Mutating a nanobody against a Rathayibacter DUF222 protein

The target is a DUF222 domain-containing protein from Rathayibacter, with the sequence: MGTIDACRLLADRVEALAASDPPPRALIRAVARDIAGIRGGFLGPLDLLSGGRNRIRGRGFAEPYDDDTRGQARHFAGVAGATLHLGGPLAHLLLRTVGGDAAGSADDRLTRRAVEWSRLLRRGRLPVGDAGEWIRREICDCG

The starting nanobody is: QVQLQESGGGLVQAGGSLRLSCAASGNDISNDTVGWYRQAPGKEREFVAAINDRDNTLYADSVKGRFTISRDNAKNTVYLQMNSLKPEDTAVYYCASAESEYWGQGTQVTVSS

The predicted pose of the binder on its target:
Amino acid sequence: MGTIDACRLLADRVEALAASDPPPRALIRAVARDIAGIRGGFLGPLDLLSGGRNRIRGRGFAEPYDDDTRGQARHFAGVAGATLHLGGPLAHLLLRTVGGDAAGSADDRLTRRAVEWSRLLRRGRLPVGDAGEWIRREICDCG
Amino acid sequence: QVQLQESGGGLVQAGGSLRLSCAASGNDISNDTVGWYRQAPGKEREFVAAINDRDNTLYADSVKGRFTISRDNAKNTVYLQMNSLKPEDTAVYYCASAESEYWGQGTQVTVSS
Repeated sequence: MGTIDACRLLADRVEALAASDPPPRALIRAVARDIAGIRGGFLGPLDLLSGGRNRIRGRGFAEPYDDDTRGQARHFAGVAGATLHLGGPLAHLLLRTVGGDAAGSADDRLTRRAVEWSRLLRRGRLPVGDAGEWIRREICDCG
Repeated sequence: QVQLQESGGGLVQAGGSLRLSCAASGNDISNDTVGWYRQAPGKEREFVAAINDRDNTLYADSVKGRFTISRDNAKNTVYLQMNSLKPEDTAVYYCASAESEYWGQGTQVTVSS
């Protein structure tokens, strides 16, 4: 009570998007669009480079990932979306996202977890039905 | 209302250069991400280049090394310097903002052999 729990909202939205049991890449794309406003199609590069829109503004991230910006849900979702383009024309955008964060910063740590989350889903090691719970357990500030 | 106006197109010989301008009004490009797209006759609109508020850039592979995107915040304008132009670069060029869903008329670039 008292503060908006953006991390729980992120996890709840991921769980809702996963309810239809979509393929992993489709879930990740939907999360990027719904949470960070990253459009599909030819506008995707522009949106990814912009960093997206902060649609779930707030706190609730565990201390290693909290940086007081209230934009960590957008950061997580945007990085996850960018991972879909590894090996393509947007690969350097992902590298700039990682390389642009100060080493050891909250953004740097959250970026690494978002890449991990995406990888686990895409490789079948994290079922899409568990995608939201993973975020609650691994990223959010659980009381 | 964000308004973007493209200019600087024209007819140029292969190997030549042009500089396109995207003058913005109704927004401050220092806080925006602006990019260039192009559309050749009978083809889909394709991404060319973009620059964000931190001057990070992104280029399509087909133009990398030949085109340079830049911005001038004082003039509220984004530029596309196009060098080593090829006939394949012939298209109408459009600028776009991450905050806008509308396209203007664009500026025609024609590269002759």

All structures and binding outcomes here are computed predictions, not measurements.

The first design carries L58F in CDR2 (residues are numbered sequentially along each chain). Its predicted affinity improves greatly. L58 rests on target P45 and L90, whereas F58 lies against target L49, L93, R96 and T97. Binder F47 also moves, from target P45 to L49, L90 and L93, while binder T33 loses its contact with target L49 and binder N52 its hydrogen bond to that residue's backbone. The broad aromatic ring probably covers this leucine-rich helical surface better than leucine does. This design becomes the running best.

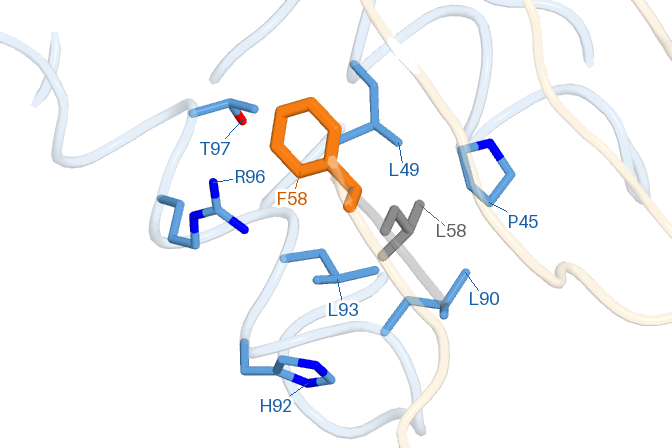
L58F beside target P45, L49, L90, L93, R96 and T97, with the old side chain gray, the new one orange and target residues blue. Each close-up shows one of several predicted models, with close polar atoms joined by dashes; the text counts only contacts that most of the models share.

The next design adds M52 through N52M in CDR2, along with A96L and E101G in CDR3. In the modelled complex, it binds more favorably than the running best. A96 only grazes target L43 and L46, but L96 packs against both and against F42, plausibly filling a hydrophobic gap. M52 settles onto target L49, which N52 only brushes. Position 101 stays marginal, near target R39 before and L43 after.

The pose also shifts. Binder T33 now hydrogen-bonds to target S50, and binder F58 and the Y59 backbone engage target H92, while binder D61 lets go of that histidine and binder F47 leaves target L93. The gain belongs to the three mutations as a group, and all are carried forward.

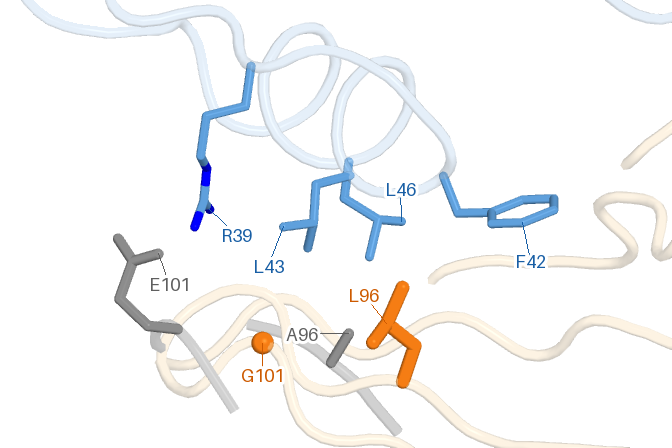
A96L and E101G with target R39, F42, L43 and L46.

N31T and T33H both alter CDR1. This variant's computed affinity for the target increases. Position 31 has no lasting target contact either way. T33 touches target L46 and hydrogen-bonds to S50, whereas H33 simply leans on S50. Binder M52 gains target S50, binder F58 trades target H92 and R96 for T97, and the binder T57 backbone loses a hydrogen bond to target R96. These exchanges do not clearly explain the gain. Both mutations join the running best.

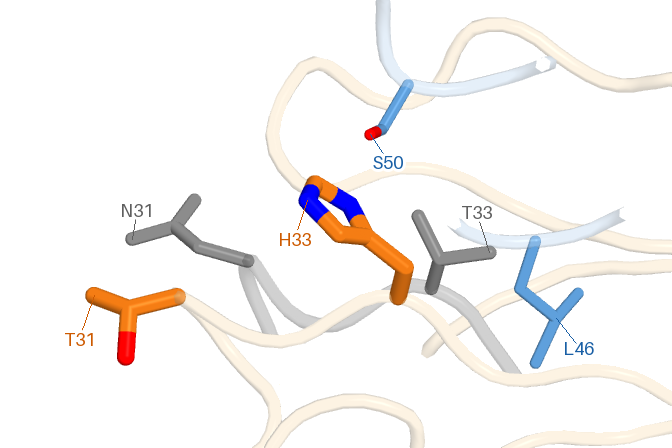
T33H and N31T with target L46 and S50.

With V34I in CDR1 and N56R in CDR2, predicted affinity holds about steady. V34 skims target L46, and I34 has no stable contact. R56, unlike N56, reaches the target, forming a hydrogen bond to the L49 backbone. Binder F47 also gains target L93, and binder M52 gains target L46. Extra contacts evidently need not make a better design, and the running best is unchanged.

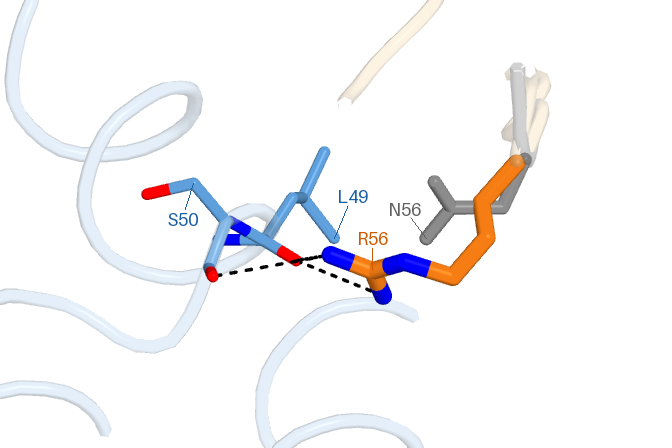
N56R with target L49 and S50.

Another design pairs D55G with N56R in CDR2. In the model, it binds about as favorably as the running best. Neither position keeps up a contact with the target before or after, although binder F47 picks up target L93. The R56 hydrogen bond does not recur, which suggests that this part of the loop is peripheral. Neither mutation is kept.

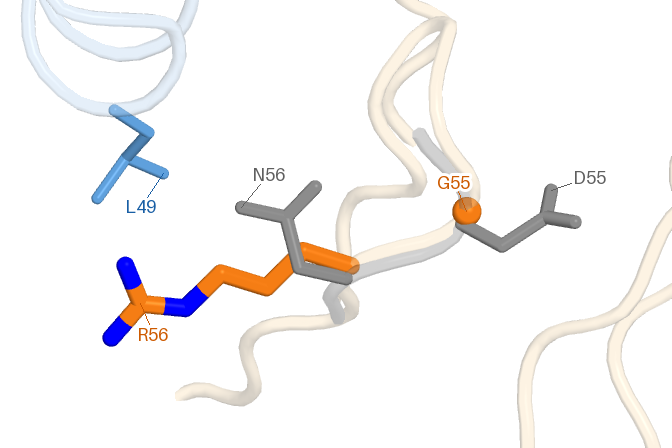
N56R and D55G with target L49.

F58R and Y59K in CDR2 come together with A98Y in CDR3. The variant's predicted affinity decreases sharply. In the running best, F58 covers target L49, L93 and T97, Y59 grazes target L93, and A98 sits against target L46 while its backbone hydrogen-bonds to target R39. The variant has no reliable pose, so its contacts are unknown. A charge on the leucine patch or a bulky ring at binder position 98 could each be costly. The running best stands.

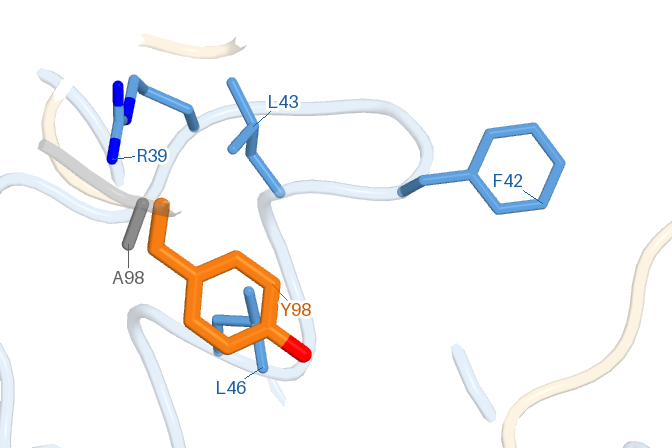
A98Y laid onto the earlier design's pose, with target R39, F42, L43 and L46.

For the design with G35S in CDR1, Y59F in CDR2 and G101S in CDR3, computed affinity declines steeply. The original residues make only glancing contact with target L46, L93 and L43, respectively, and the variant cannot be placed with confidence. Such light contacts do not explain the loss. The glycines may allow close approach or backbone shapes that serine disfavors. The mutations are dropped.

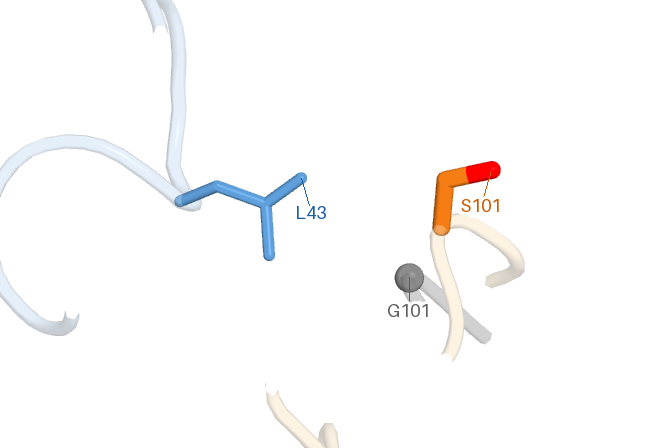
G101S laid onto the earlier design's pose, with target L43.

The next design combines H33V in CDR1 with M52N and F58L, which restore the starting CDR2 residues. In the modelled complex, it binds far less favorably than the running best. V33 adds target L46 and L49 to the S50 contact that H33 makes. N52 loses target S50 but stays on L49 and hydrogen-bonds to its backbone. L58 keeps target L49 but exchanges L93 and T97 for L94, and binder F47 retreats from target L49 and L90 to P45. This resembles the first design in reverse, making the lost ring a likely contributor, though it is not isolated here. The running best remains.

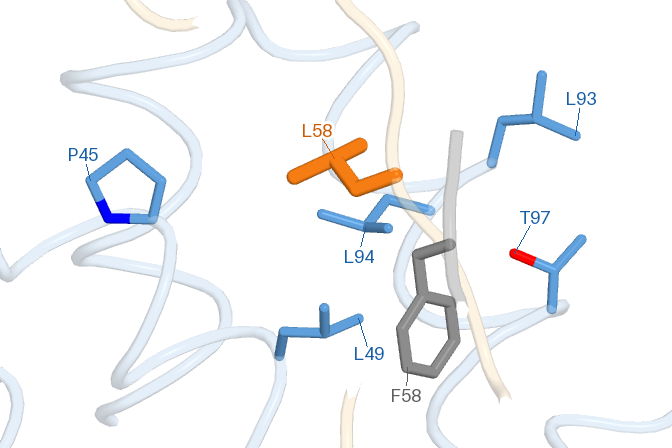
F58L with target P45, L49, L93, L94 and T97.

F58L and Y59W in CDR2 are then joined by A98R in CDR3. Expected affinity for the target falls by a wide margin. No dependable pose emerges to replace the old contacts of F58 with target L49, L93 and T97, or of Y59 with the edge of target L93. Because A98 lies by target L46 and R39, an arginine there might crowd the former and repel the latter. None of these mutations is retained.

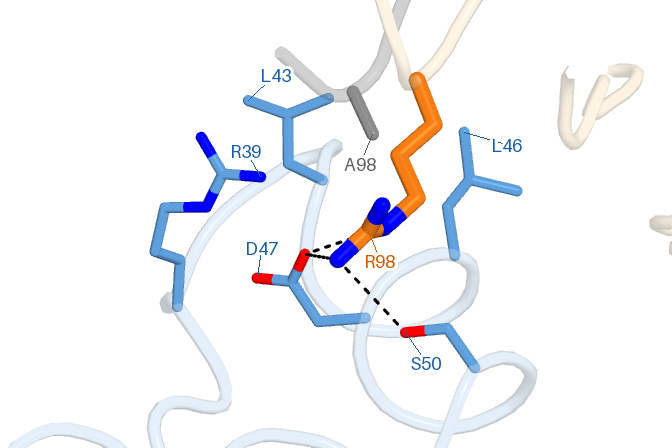
A98R with target R39, L43, L46, D47 and S50.

With A50G and F58H in CDR2 and L96M in CDR3, predicted affinity declines greatly. Binder A50 only brushes target L46 and L49, but F58 and L96 each occupy a hydrophobic patch. The variant's placement is uncertain. Histidine is smaller and more polar than phenylalanine, and methionine is more flexible than leucine, so either patch could be less well covered. The design is set aside.

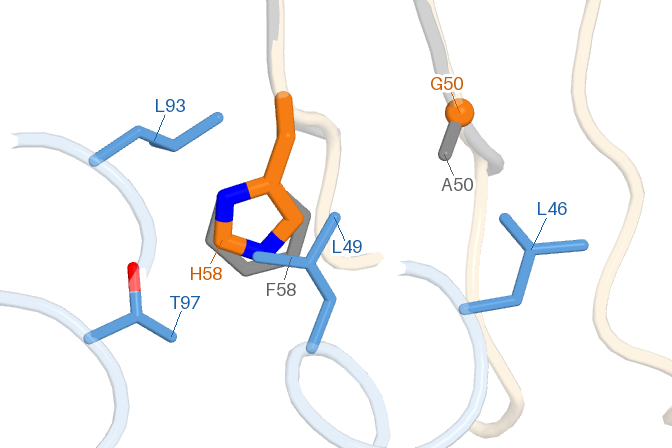
F58H and A50G laid onto the earlier design's pose, with target L46, L49, L93 and T97.

G35P, F58Y and L96F change one residue in each CDR. This variant is modelled to bind much less favorably than the running best, and it finds no convincing pose. Proline could distort the backbone where G35 approaches target L46. Tyrosine brings a hydroxyl to the ring that faces target L49 and L93, and phenylalanine may be too large for the space L96 fills beside target F42. The running best is kept.

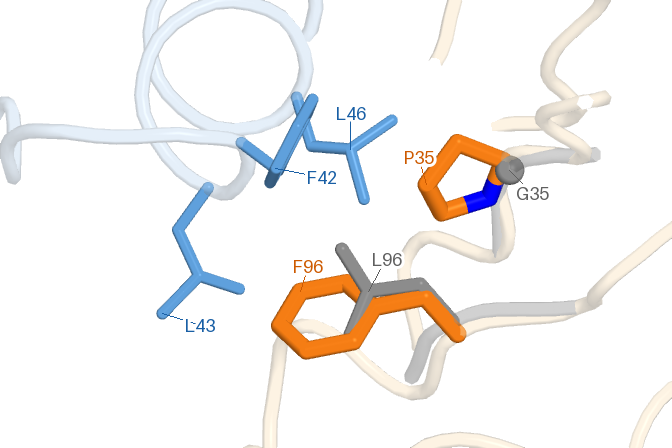
L96F and G35P laid onto the earlier design's pose, with target F42, L43 and L46.

L96A alone returns one CDR3 position to its starting residue. The variant's computed affinity decreases sharply. L96 nestles against target F42, L43 and L46, and with alanine the complex has no trustworthy pose. As a single mutation, this shows that the running best depends on L96, probably because a methyl group is too short to fill that nonpolar site. Leucine stays.

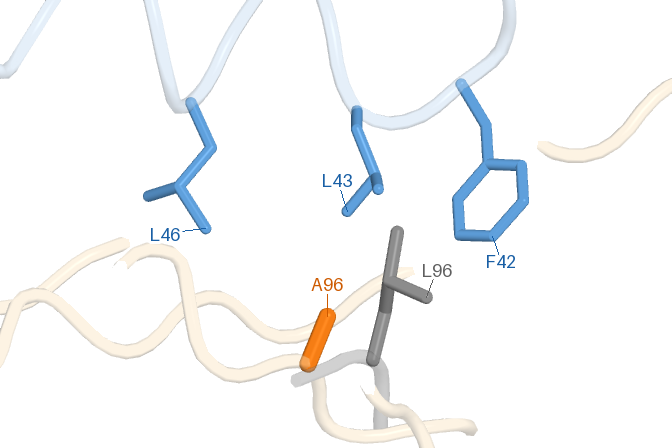
L96A with target F42, L43 and L46.

For H33L in CDR1 with A98L and G101F in CDR3, predicted affinity drops a long way. Beforehand, H33 rests on target S50, A98 meets target L46 and R39, and G101 skims target L43. The new contacts cannot be assigned. Although this surface is hydrophobic, it may leave little room for large side chains at the two CDR3 positions. The mutations are not carried forward.

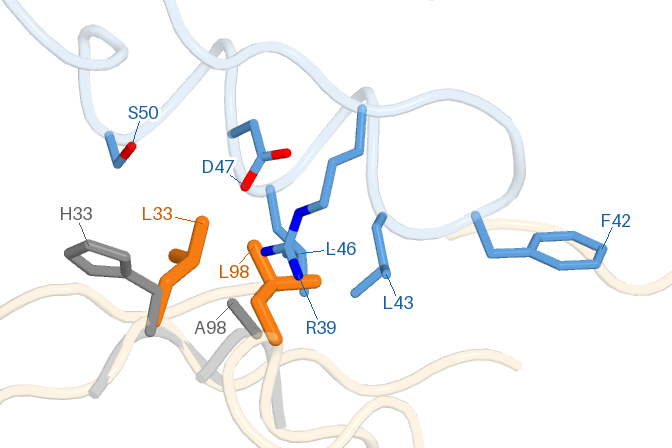
A98L and H33L laid onto the earlier design's pose, with target R39, F42, L43, L46, D47 and S50.

Another design brings together H33E in CDR1, Y59R in CDR2 and L96F in CDR3. In the model, it binds far less favorably than the running best, with no well-defined pose. Charges replace residues that lie by target S50 and L93, and a rigid ring replaces the leucine against target F42, L43 and L46. Either the cost of burying charge or a poor fit could be responsible. The running best is unchanged.

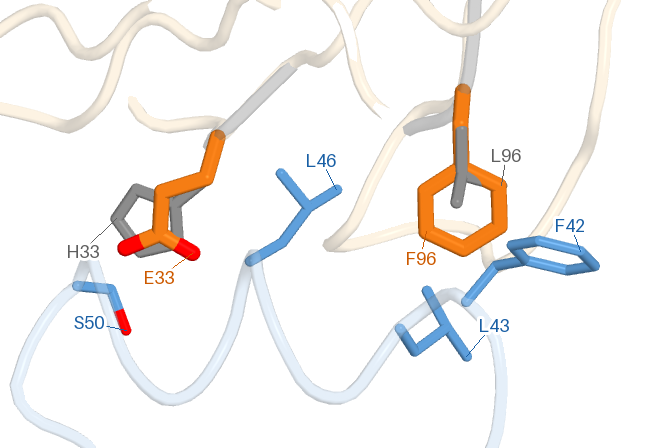
L96F and H33E laid onto the earlier design's pose, with target F42, L43, L46 and S50.

G35R, F58L and L96E also span all three CDRs. This variant's expected affinity decreases greatly, and its position on the target is unresolved. G35 and L96 both face target L46 in the running best, so the new charges would probably give up water for a nonpolar surface that offers little in return. The ring over target L49, L93 and T97 is gone as well. The design is not kept.

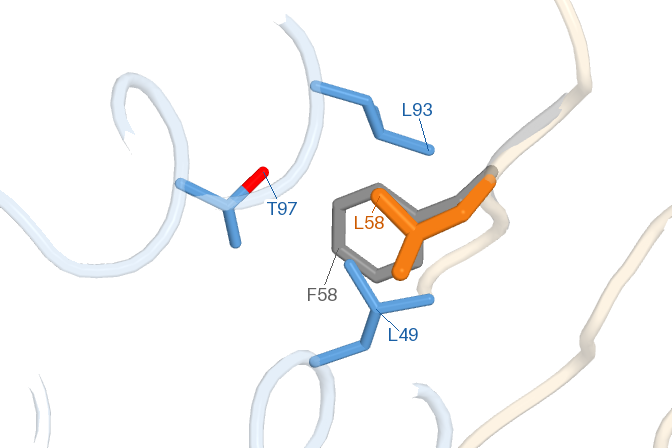
F58L laid onto the earlier design's pose, with target L49, L93 and T97.

With G35L in CDR1 and F58M and Y59V in CDR2, computed affinity declines steeply. The pose is too uncertain to read. All the replacements are nonpolar, which points to shape as a possible cause. Leucine may not fit where G35 approaches target L46, methionine lacks the flat face that F58 presents to target L49 and L93, and valine may change the strand where Y59 grazes target L93. The running best stands.

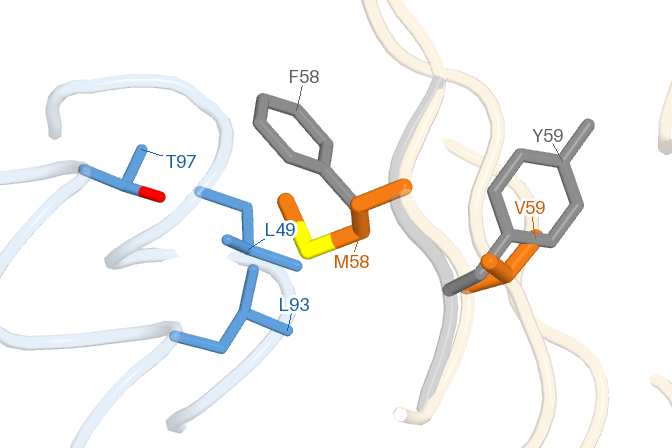
F58M and Y59V laid onto the earlier design's pose, with target L49, L93 and T97.

M52P and F58K both alter CDR2. This variant is predicted to bind much less favorably than the running best. M52 lies on target L49 and S50, and F58 on target L49, L93 and T97, but their replacements yield no credible pose. Proline has less reach than methionine and constrains the backbone, while lysine brings a charge to the leucine patch, so either could loosen the hold on target L49. Neither is adopted.

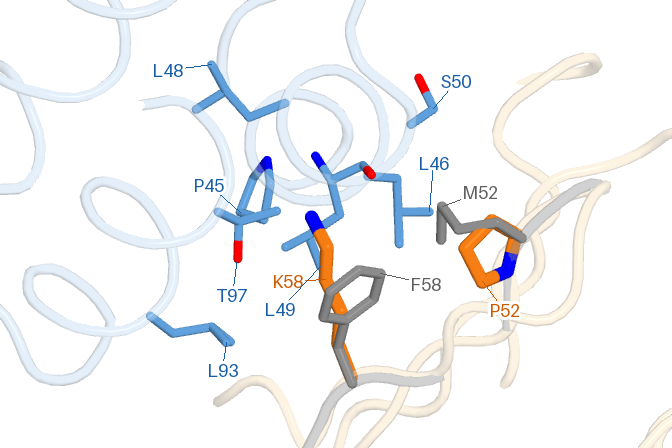
F58K and M52P laid onto the earlier design's pose, with target residues including L46, L49, S50, L93 and T97.

The best design overall is the third, which carries N31T, T33H, N52M, L58F, A96L and E101G. It is predicted to bind far better than the starting nanobody, with a confidently modelled interface. Its sequence is: QVQLQESGGGLVQAGGSLRLSCAASGNDISTDHVGWYRQAPGKEREFVAAIMDRDNTFYADSVKGRFTISRDNAKNTVYLQMNSLKPEDTAVYYCLSAESGYWGQGTQVTVSS

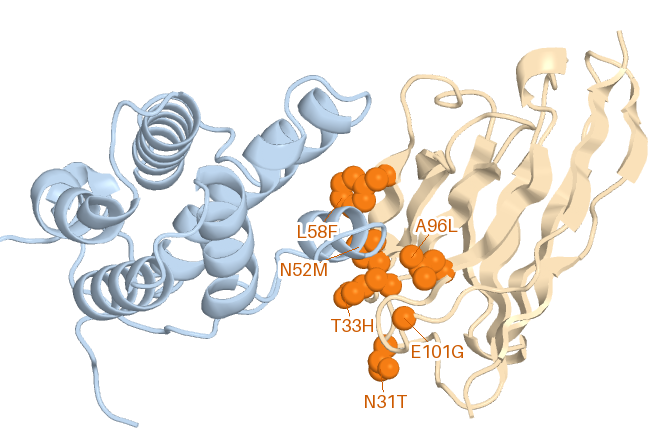
The whole final complex, with the target pale blue, the binder pale orange and the side chains that differ from the start as orange spheres.

Against this target, the predictions favor well-fitted nonpolar side chains on two neighboring patches. One takes phenylalanine at binder position 58, over target L49, L93 and T97. The other takes leucine at binder position 96, against target F42, L43 and L46. Each is supported by a single-mutation comparison. Binder M52 on target L49 and S50, and binder H33 on target S50, are favored too, though only as parts of combined changes. The nanobody's framework supplies much of the rest: Y37, R45 and W103 surround target F42, with Y37 hydrogen-bonding to its backbone, and binder F47 covers target L49 and L90.

The predictions also favor keeping binder G35, A98 and G101 small, with the A98 backbone free to hydrogen-bond to target R39, although that evidence comes from grouped mutations. The changes tried at binder positions 34, 55 and 56 make little difference. What they argue against is shortening L96, replacing the F58 ring, bringing charge onto either hydrophobic patch, or adding bulk where the nanobody already lies close to the target.